# Mutating a minibinder against a WGR domain-containing protein

The target is a WGR domain-containing protein from Aliarcobacter lanthieri.

Target sequence: MTVVLKKSVNKNERYYNISILANLFGDYIVERIFGNTRYSSPTGHLKSIFTNKKEAYSYLEKILSSKIKKGYKIFSSSIDTNYEHKRNI

Starting binder: NKEDVVADIVEDAEDYLDQGESPIAEFKKSVIKMLKDYSAEEALEIINKFAEKVKDNPDRLKAAKELQKYYKKKIQ

Co-folded model of the target and the binder:
């Protein structure tokens, strides 16, 4: 599952990519990649590891809710982690 | 624009530091990279504004103070 959020800031854009991936050991990894288009690369890349699927999805939903309250809008979302997709910005 | 950069640092601090699991060092490295094209004096000005905006949050203020020390040393 991958969600891309974006927020316009003057002539630039903040972006926030959140994904959940299962690894070979049955853990769920919530990965967050974010920044502002004014910089040549992302300013943040964080990973959180959960052994419980429900906890991982709850964590993602908490972050989504927080970002939406800050004015981010959902640009794209996907529920299948096996697809090929041009990721984020 | 320095105010836009301060806003970016403030927002990134929420993601790096409010989770409690990211080391302050990782946030500091990101901020130093964000400010690479500024002089040490300009970077310190930006960090002073960041510190003022987060003064009520102990973890964020600690990171701001460490960045202030870093740039003050570079000016010398």

Every structure and every shift in binding described here comes from prediction, not experiment.

## Variant 1

The binder takes D to R at position 8, D to N at position 12, D to T at position 15 and K to R at position 33. Its aspartates form salt bridges with the target: D8 with R14 and R38, D12 with R14, and D15 with R32 and K67. Its K33 hydrogen-bonds to target S41.

Computed binding goes down sharply, and no reliable pose emerges. Stripping acids from a helix that faces basic residues is the likely cause.

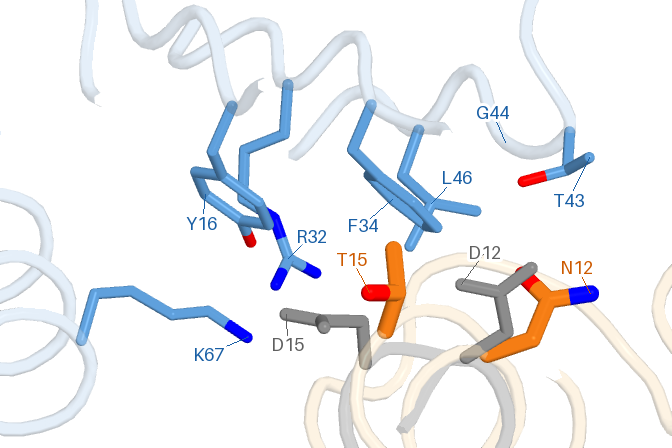
D to T at position 15 and D to N at position 12, laid onto the earlier pose, with old side chains gray, new ones orange and target residues, including R32, F34 and K67, blue. In every panel, a dashed line is a polar contact in that particular model; the text follows the consensus of the predictions, so the two can differ.

## Variant 2

The mutations are E to D at position 11, D to V at position 12 and D to V at position 15. In the incumbent, still the starting design, E11 pairs with target K7 and R14, while D12 and D15 lie against target F34.

This is a far poorer predicted binder, with no dependable placement. Valine might suit an aromatic neighbor, but it cannot replace salt bridges and is a weak helix former.

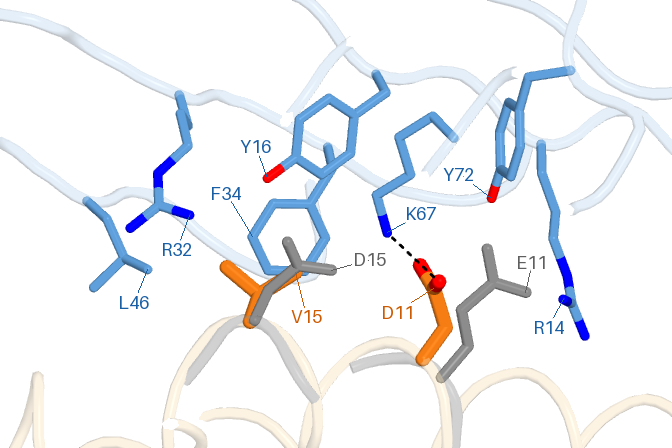
D to V at position 15 and E to D at position 11, with target R14, R32, F34 and K67.

## Variant 3

Here the binder has D to S at position 4, V to T at position 5 and D to E at position 12. On the target, D4 engages N10 and R38, V5 grazes Y39, and D12 contacts R14, F34 and T43.

The set is expected to reduce affinity. Binder E12 keeps the aspartate's partners and T5 hydrogen-bonds to target R38, but S4 holds only target N10. The missing salt bridge to that arginine may be the cost.

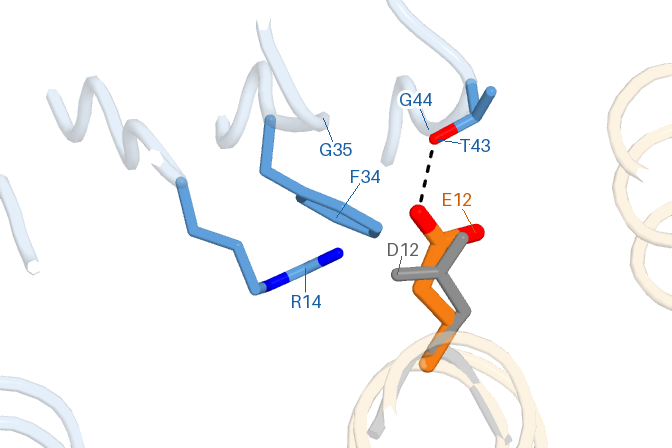
D to E at position 12, with target R14, F34 and T43.

## Variant 4

This variant combines D to E at position 4, D to N at position 8, E to D at position 14 and S to L at position 30. Binder D4 and D8 share target R38, E14 pairs with target K70, and S30 hydrogen-bonds to the backbone of target T43.

It is expected to be a much weaker binder, and its pose is unresolved. The mutations look mostly conservative, but together they remove a charge and a hydroxyl and alter the acids' reach.

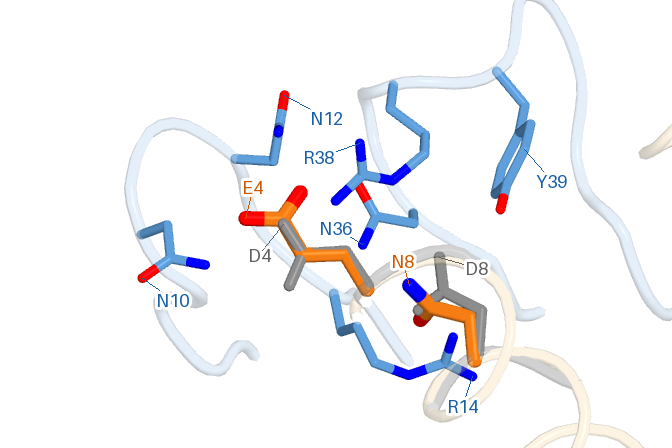
D to N at position 8 and D to E at position 4, laid onto the earlier pose, with target N10, R14 and R38.

## Variant 5

Next come D to N at position 8, E to D at position 11 and K to E at position 33. Binder D8 bridges target R14 and R38, E11 reaches target K7, R14 and Y72, and K33 meets target S41.

Computed binding goes down. Binder N8 hydrogen-bonds to target R14, D11 merely rests against it, and E33 has no stable partner. Binder D15 trades target R32 for R14. The first helix probably needs charge at position 8 and length at position 11.

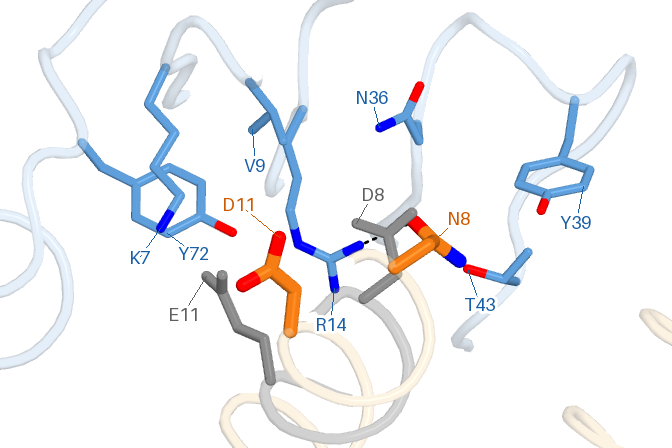
D to N at position 8 and E to D at position 11, with target K7, R14 and Y72.

## Variant 6

The binder receives E to D at position 11, D to E at position 12, D to T at position 15 and Q to E at position 19. Its E11 and D12 pair with target R14, D15 with target R32 and K67, and Q19 brushes target R32 and Y59.

The mutations are expected to reduce affinity greatly, and no credible pose results. Net charge is unchanged, which suggests that the placement of the acids matters.

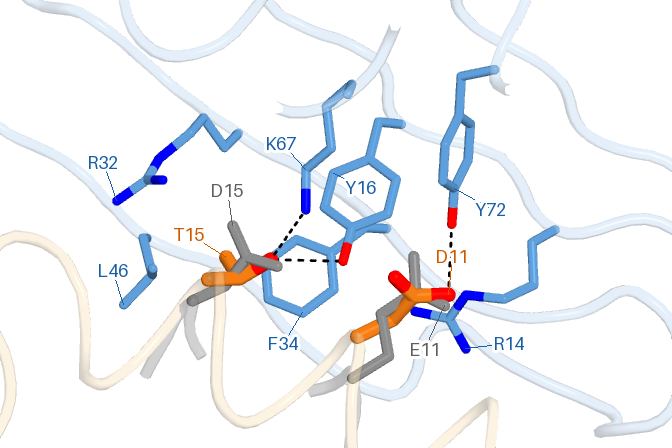
E to D at position 11 and D to T at position 15, with target R14, R32 and K67.

## Variant 7

The mutations are V to I at position 5, E to L at position 11, D to E at position 12 and Q to L at position 19. Binder V5 and Q19 are peripheral, whereas E11 and D12 both engage target R14.

The result is a much poorer predicted binder whose position is uncertain. Leucine cannot reproduce glutamate's bonds to target K7, R14 and Y72, a plausible contributor.

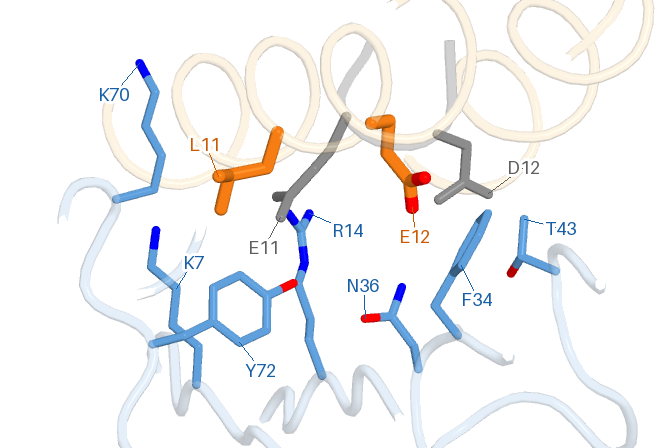
E to L at position 11 and D to E at position 12, with target K7, R14 and Y72.

## Variant 8

This one carries D to W at position 4, D to E at position 8, Q to I at position 19 and M to R at position 34. Binder D4 and D8 pair with target R38, Q19 skims target Y59, and M34 lies on target Y39 and T43.

It is expected to be a weaker binder. Binder W4 packs against target R38 and Y39, and I19 against target Y59 and I63. However, E8 pairs only with target R14, and binder R34 brings positive charge near that same arginine. The poorer electrostatics probably outweigh the added packing.

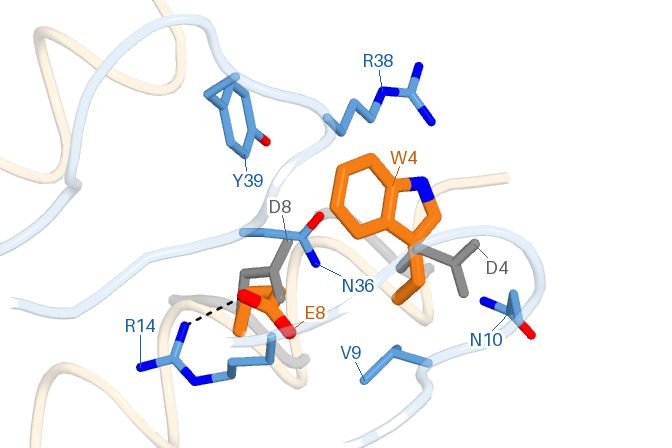
D to E at position 8 and D to W at position 4, with target R14, R38 and Y39.

## Variant 9

The binder takes E to L at position 11, D to E at position 12, Q to R at position 19 and S to G at position 22. Its E11 and D12 engage target R14, while Q19 and S22 lightly touch target R32 and L46, respectively.

Computed binding goes down steeply, and the binder docks differently. Its L11 now lies across target R14, F34, G35 and T43, E12 keeps target R14, and R19 sits by the like-charged target R38. Glutamate 11 may help set the helix's register.

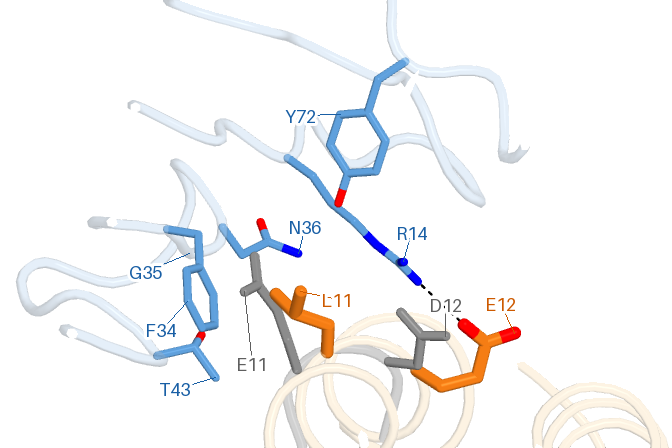
E to L at position 11 and D to E at position 12, with the old binder laid onto the new pose near target R14, F34 and T43.

## Variant 10

Here we have D to L at position 8, Q to V at position 19 and K to R at position 33. Binder D8 both packs against and hydrogen-bonds to target N36 and Y39, besides its salt bridges. Binder Q19 grazes target Y59, and K33 bonds to target S41.

This is a poorer predicted binder. Its L8 keeps only the packing, V19 and R33 contribute little, and E11 loses target Y72. Shape alone seems insufficient at position 8.

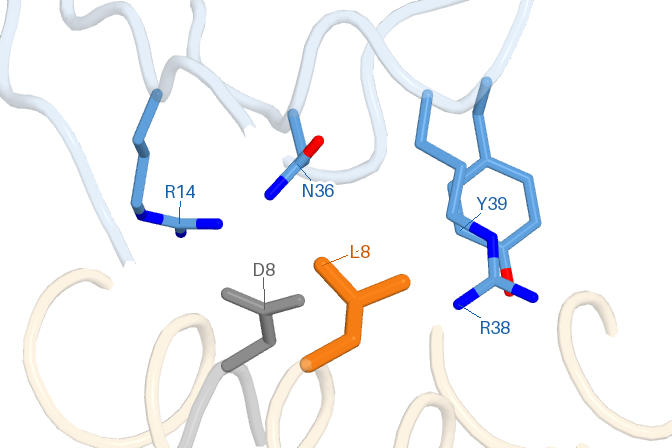
D to L at position 8, with target R14, N36, R38 and Y39.

## Variant 11

The mutations are D to N at position 4, V to F at position 5 and Y to P at position 16. Binder D4 pairs with target R38, V5 skims target Y39, and binder Y16 covers target F34, G44 and L46.

They are expected to reduce affinity severely, with no trustworthy pose. Proline is the obvious suspect, since it removes the ring and can disrupt the helix, though it is not tested alone.

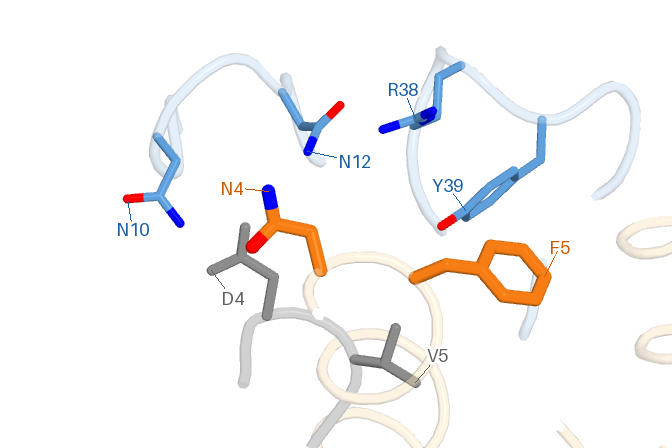
D to N at position 4 and V to F at position 5, with target N10, R38 and Y39.

## Variant 12

This variant has Y to Q at position 16, Q to L at position 19 and S to R at position 30. Binder Y16 and S30 hydrogen-bond to the backbone of target T43, and Q19 sits at the interface's edge.

Computed binding goes down. Binder Q16 and R30 preserve those bonds, and L19 finds no lasting contact. Glutamine still touches target F34 but not G44 or L46, so the ring's breadth probably matters.

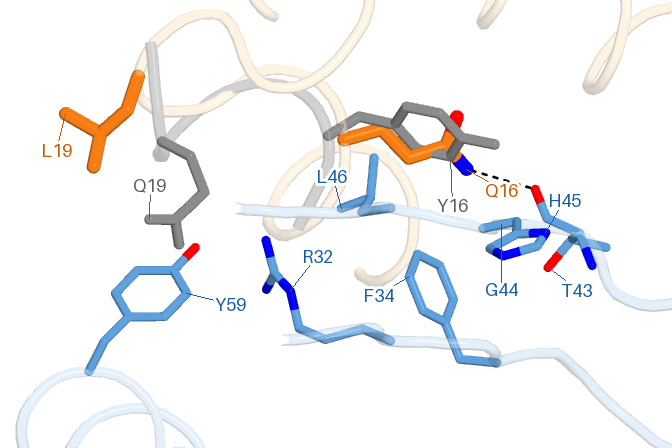
Y to Q at position 16 and Q to L at position 19, with target F34, T43, L46 and Y59.

## Variant 13

Next are D to Y at position 12, D to E at position 15 and M to E at position 34. Binder D12 and D15 both touch target F34 while pairing with basic residues, and M34 packs against target Y39 and T43.

The variant is expected to be a far weaker binder and has no convincing pose. Tyrosine may crowd the aspartate's site, and glutamate may suit methionine's packing role poorly.

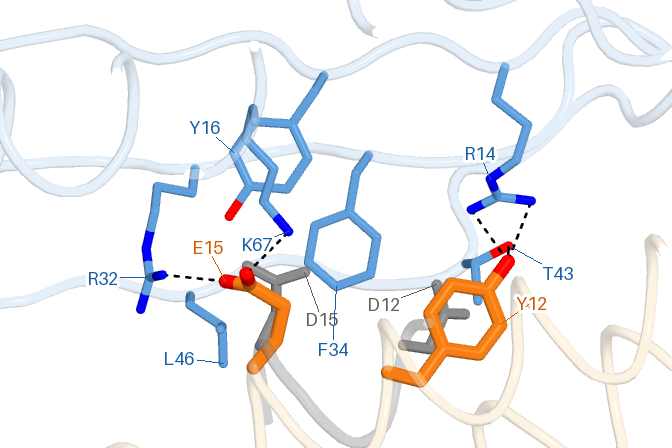
D to E at position 15 and D to Y at position 12, with target R14, R32 and F34.

## Variant 14

The binder receives D to N at position 4, D to F at position 8 and S to D at position 22. Its D4 and D8 both pair with target R38, while S22 only brushes target L46.

Computed binding goes down a long way, leaving the pose undefined. Neither replacement can form a salt bridge with that arginine, and the new acid is probably too distant to compensate.

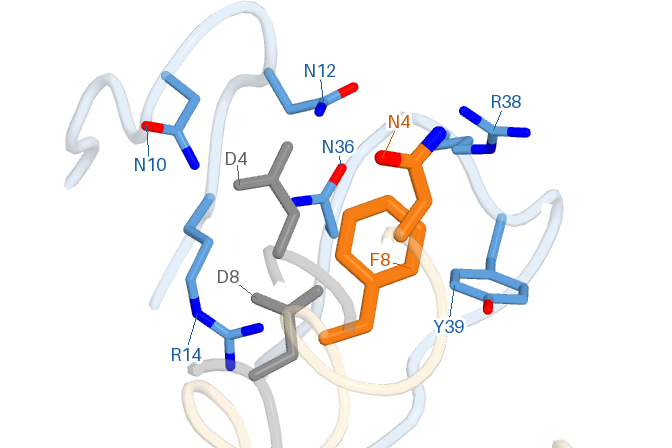
D to F at position 8 and D to N at position 4, with target R14, R38 and Y39.

## Variant 15

The mutations are N to S at position 1, L to F at position 17 and K to L at position 49. None of these binder residues has a lasting contact with the target.

The set is expected to enhance affinity, and all of it enters the new incumbent. Binder S1 just grazes target R38, while F17 and L49 stay clear. Elsewhere, binder D18 gains a salt bridge to target R32 and a hydrogen bond to target Y59, and the backbone of D15 bonds to that arginine. The effect is presumably indirect, perhaps a better-seated end of the first helix.

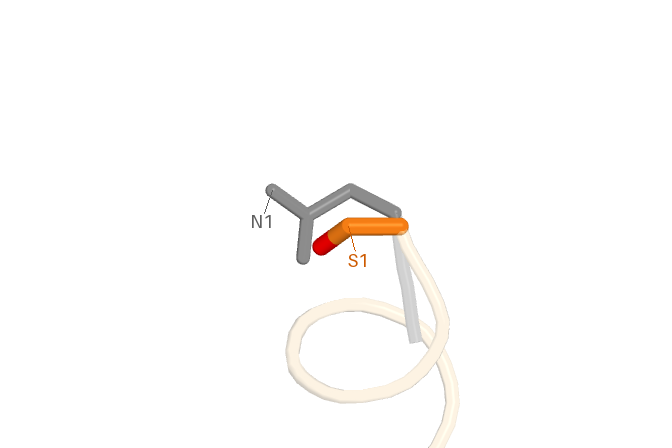
N to S at position 1, with no target residue near enough to draw.

## Variant 16

The incumbent takes D to V at position 8, E to F at position 11 and M to L at position 34. Its D8 and E11 pair with target R14, and M34 rests on target Y39 and T43.

This is a far poorer predicted binder. Its V8 packs against target N36 and Y39, F11 against target V9 and R14, and L34 against target Y39 alone. Binder D15 picks up target R14, but E14 loses target K70. Nonpolar contact again appears a poor substitute for charge pairing.

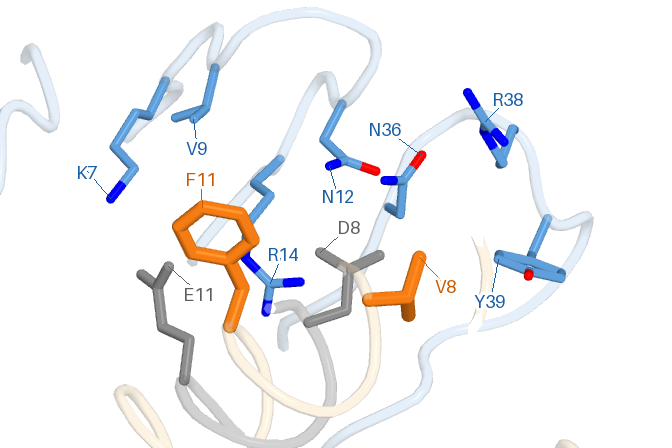
D to V at position 8 and E to F at position 11, with target V9, R14, N36 and Y39.

## Variant 17

This variant combines P to M at position 23, K to E at position 33, Y to V at position 38 and D to N at position 59. Of these binder residues, only K33 holds the target, through a hydrogen bond to S41.

Computed binding goes up, and this becomes the incumbent with all its mutations. That bond disappears, binder M23 skims target L46, and V38 and N59 make no stable contact. The contacts do not explain the gain. Since E33 also appears in variant 5, it clearly guarantees nothing by itself.

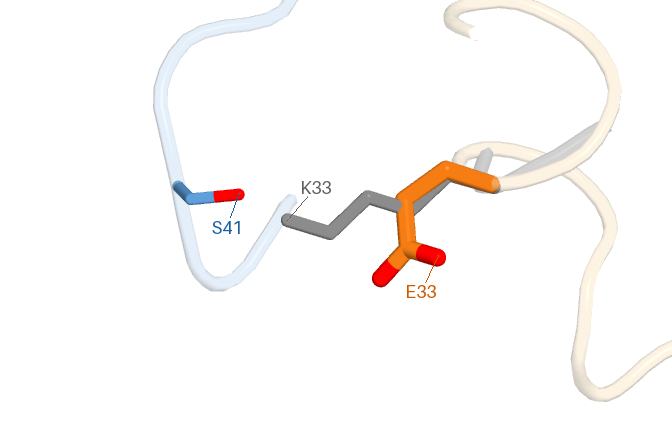
K to E at position 33, with target S41.

## Variant 18

The mutations are E to D at position 14, D to E at position 15 and Y to L at position 16. Binder E14 pairs with target K70, D15 with target R32 and K67, and binder Y16 packs against the target's sheet while bonding to T43.

The variant is expected to be a much weaker binder. Its E15 keeps the salt bridges, but D14 scarcely reaches target K70, and L16 keeps target F34 and L46 while losing G44 and T43. Binder D8 also swaps target R14 for R38, suggesting a subtly displaced helix.

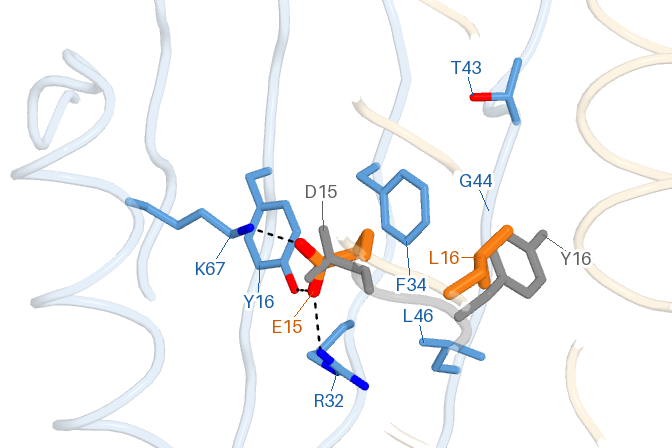
D to E at position 15 and Y to L at position 16, with target R32, F34, L46 and K67.

## What the predictions favor

The best design is variant 17, which includes the mutations of variant 15. It is a far better predicted binder than the start, with a confidently modelled interface.

Final binder: SKEDVVADIVEDAEDYFDQGESMIAEFKKSVIEMLKDVSAEEALEIINLFAEKVKDNPNRLKAAKELQKYYKKKIQ

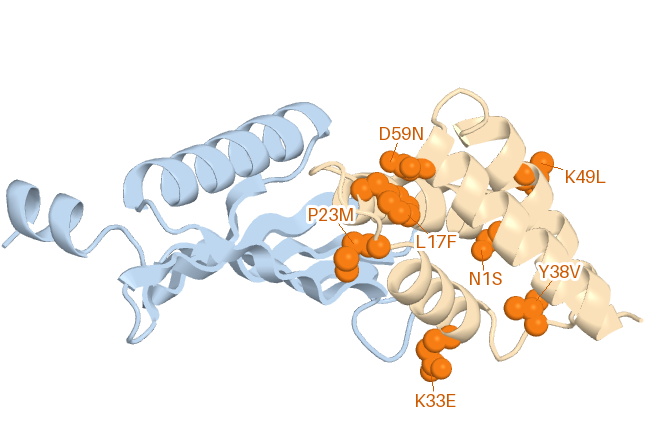
The final complex, with the target pale blue, the binder pale orange and side chains differing from the start as orange spheres.

The predictions favor an acidic helix laid across the target's basic sheet. Binder D8, E11 and D12 surround target R14, with E11 also reaching K7 and Y72. Binder D4 pairs with target R38, E14 with K70, D15 with R32 and K67, and D18 with R32.

Packing complements these charges. A tyrosine at binder position 16 covers target F34, G44 and L46 and, like binder S30, bonds to the backbone of target T43. Methionine suits binder position 34, against target Y39 and T43, while binder D18 and Q19 lie against target Y59.

The predictions argue against neutralizing the acids, replacing them with hydrophobes, or putting positive charge near the target's arginines. Even aspartate and glutamate swaps appear only in variants with lower computed binding, although no mutation is tested alone. The predicted gains come from leaving the central contacts intact and changing residues outside them.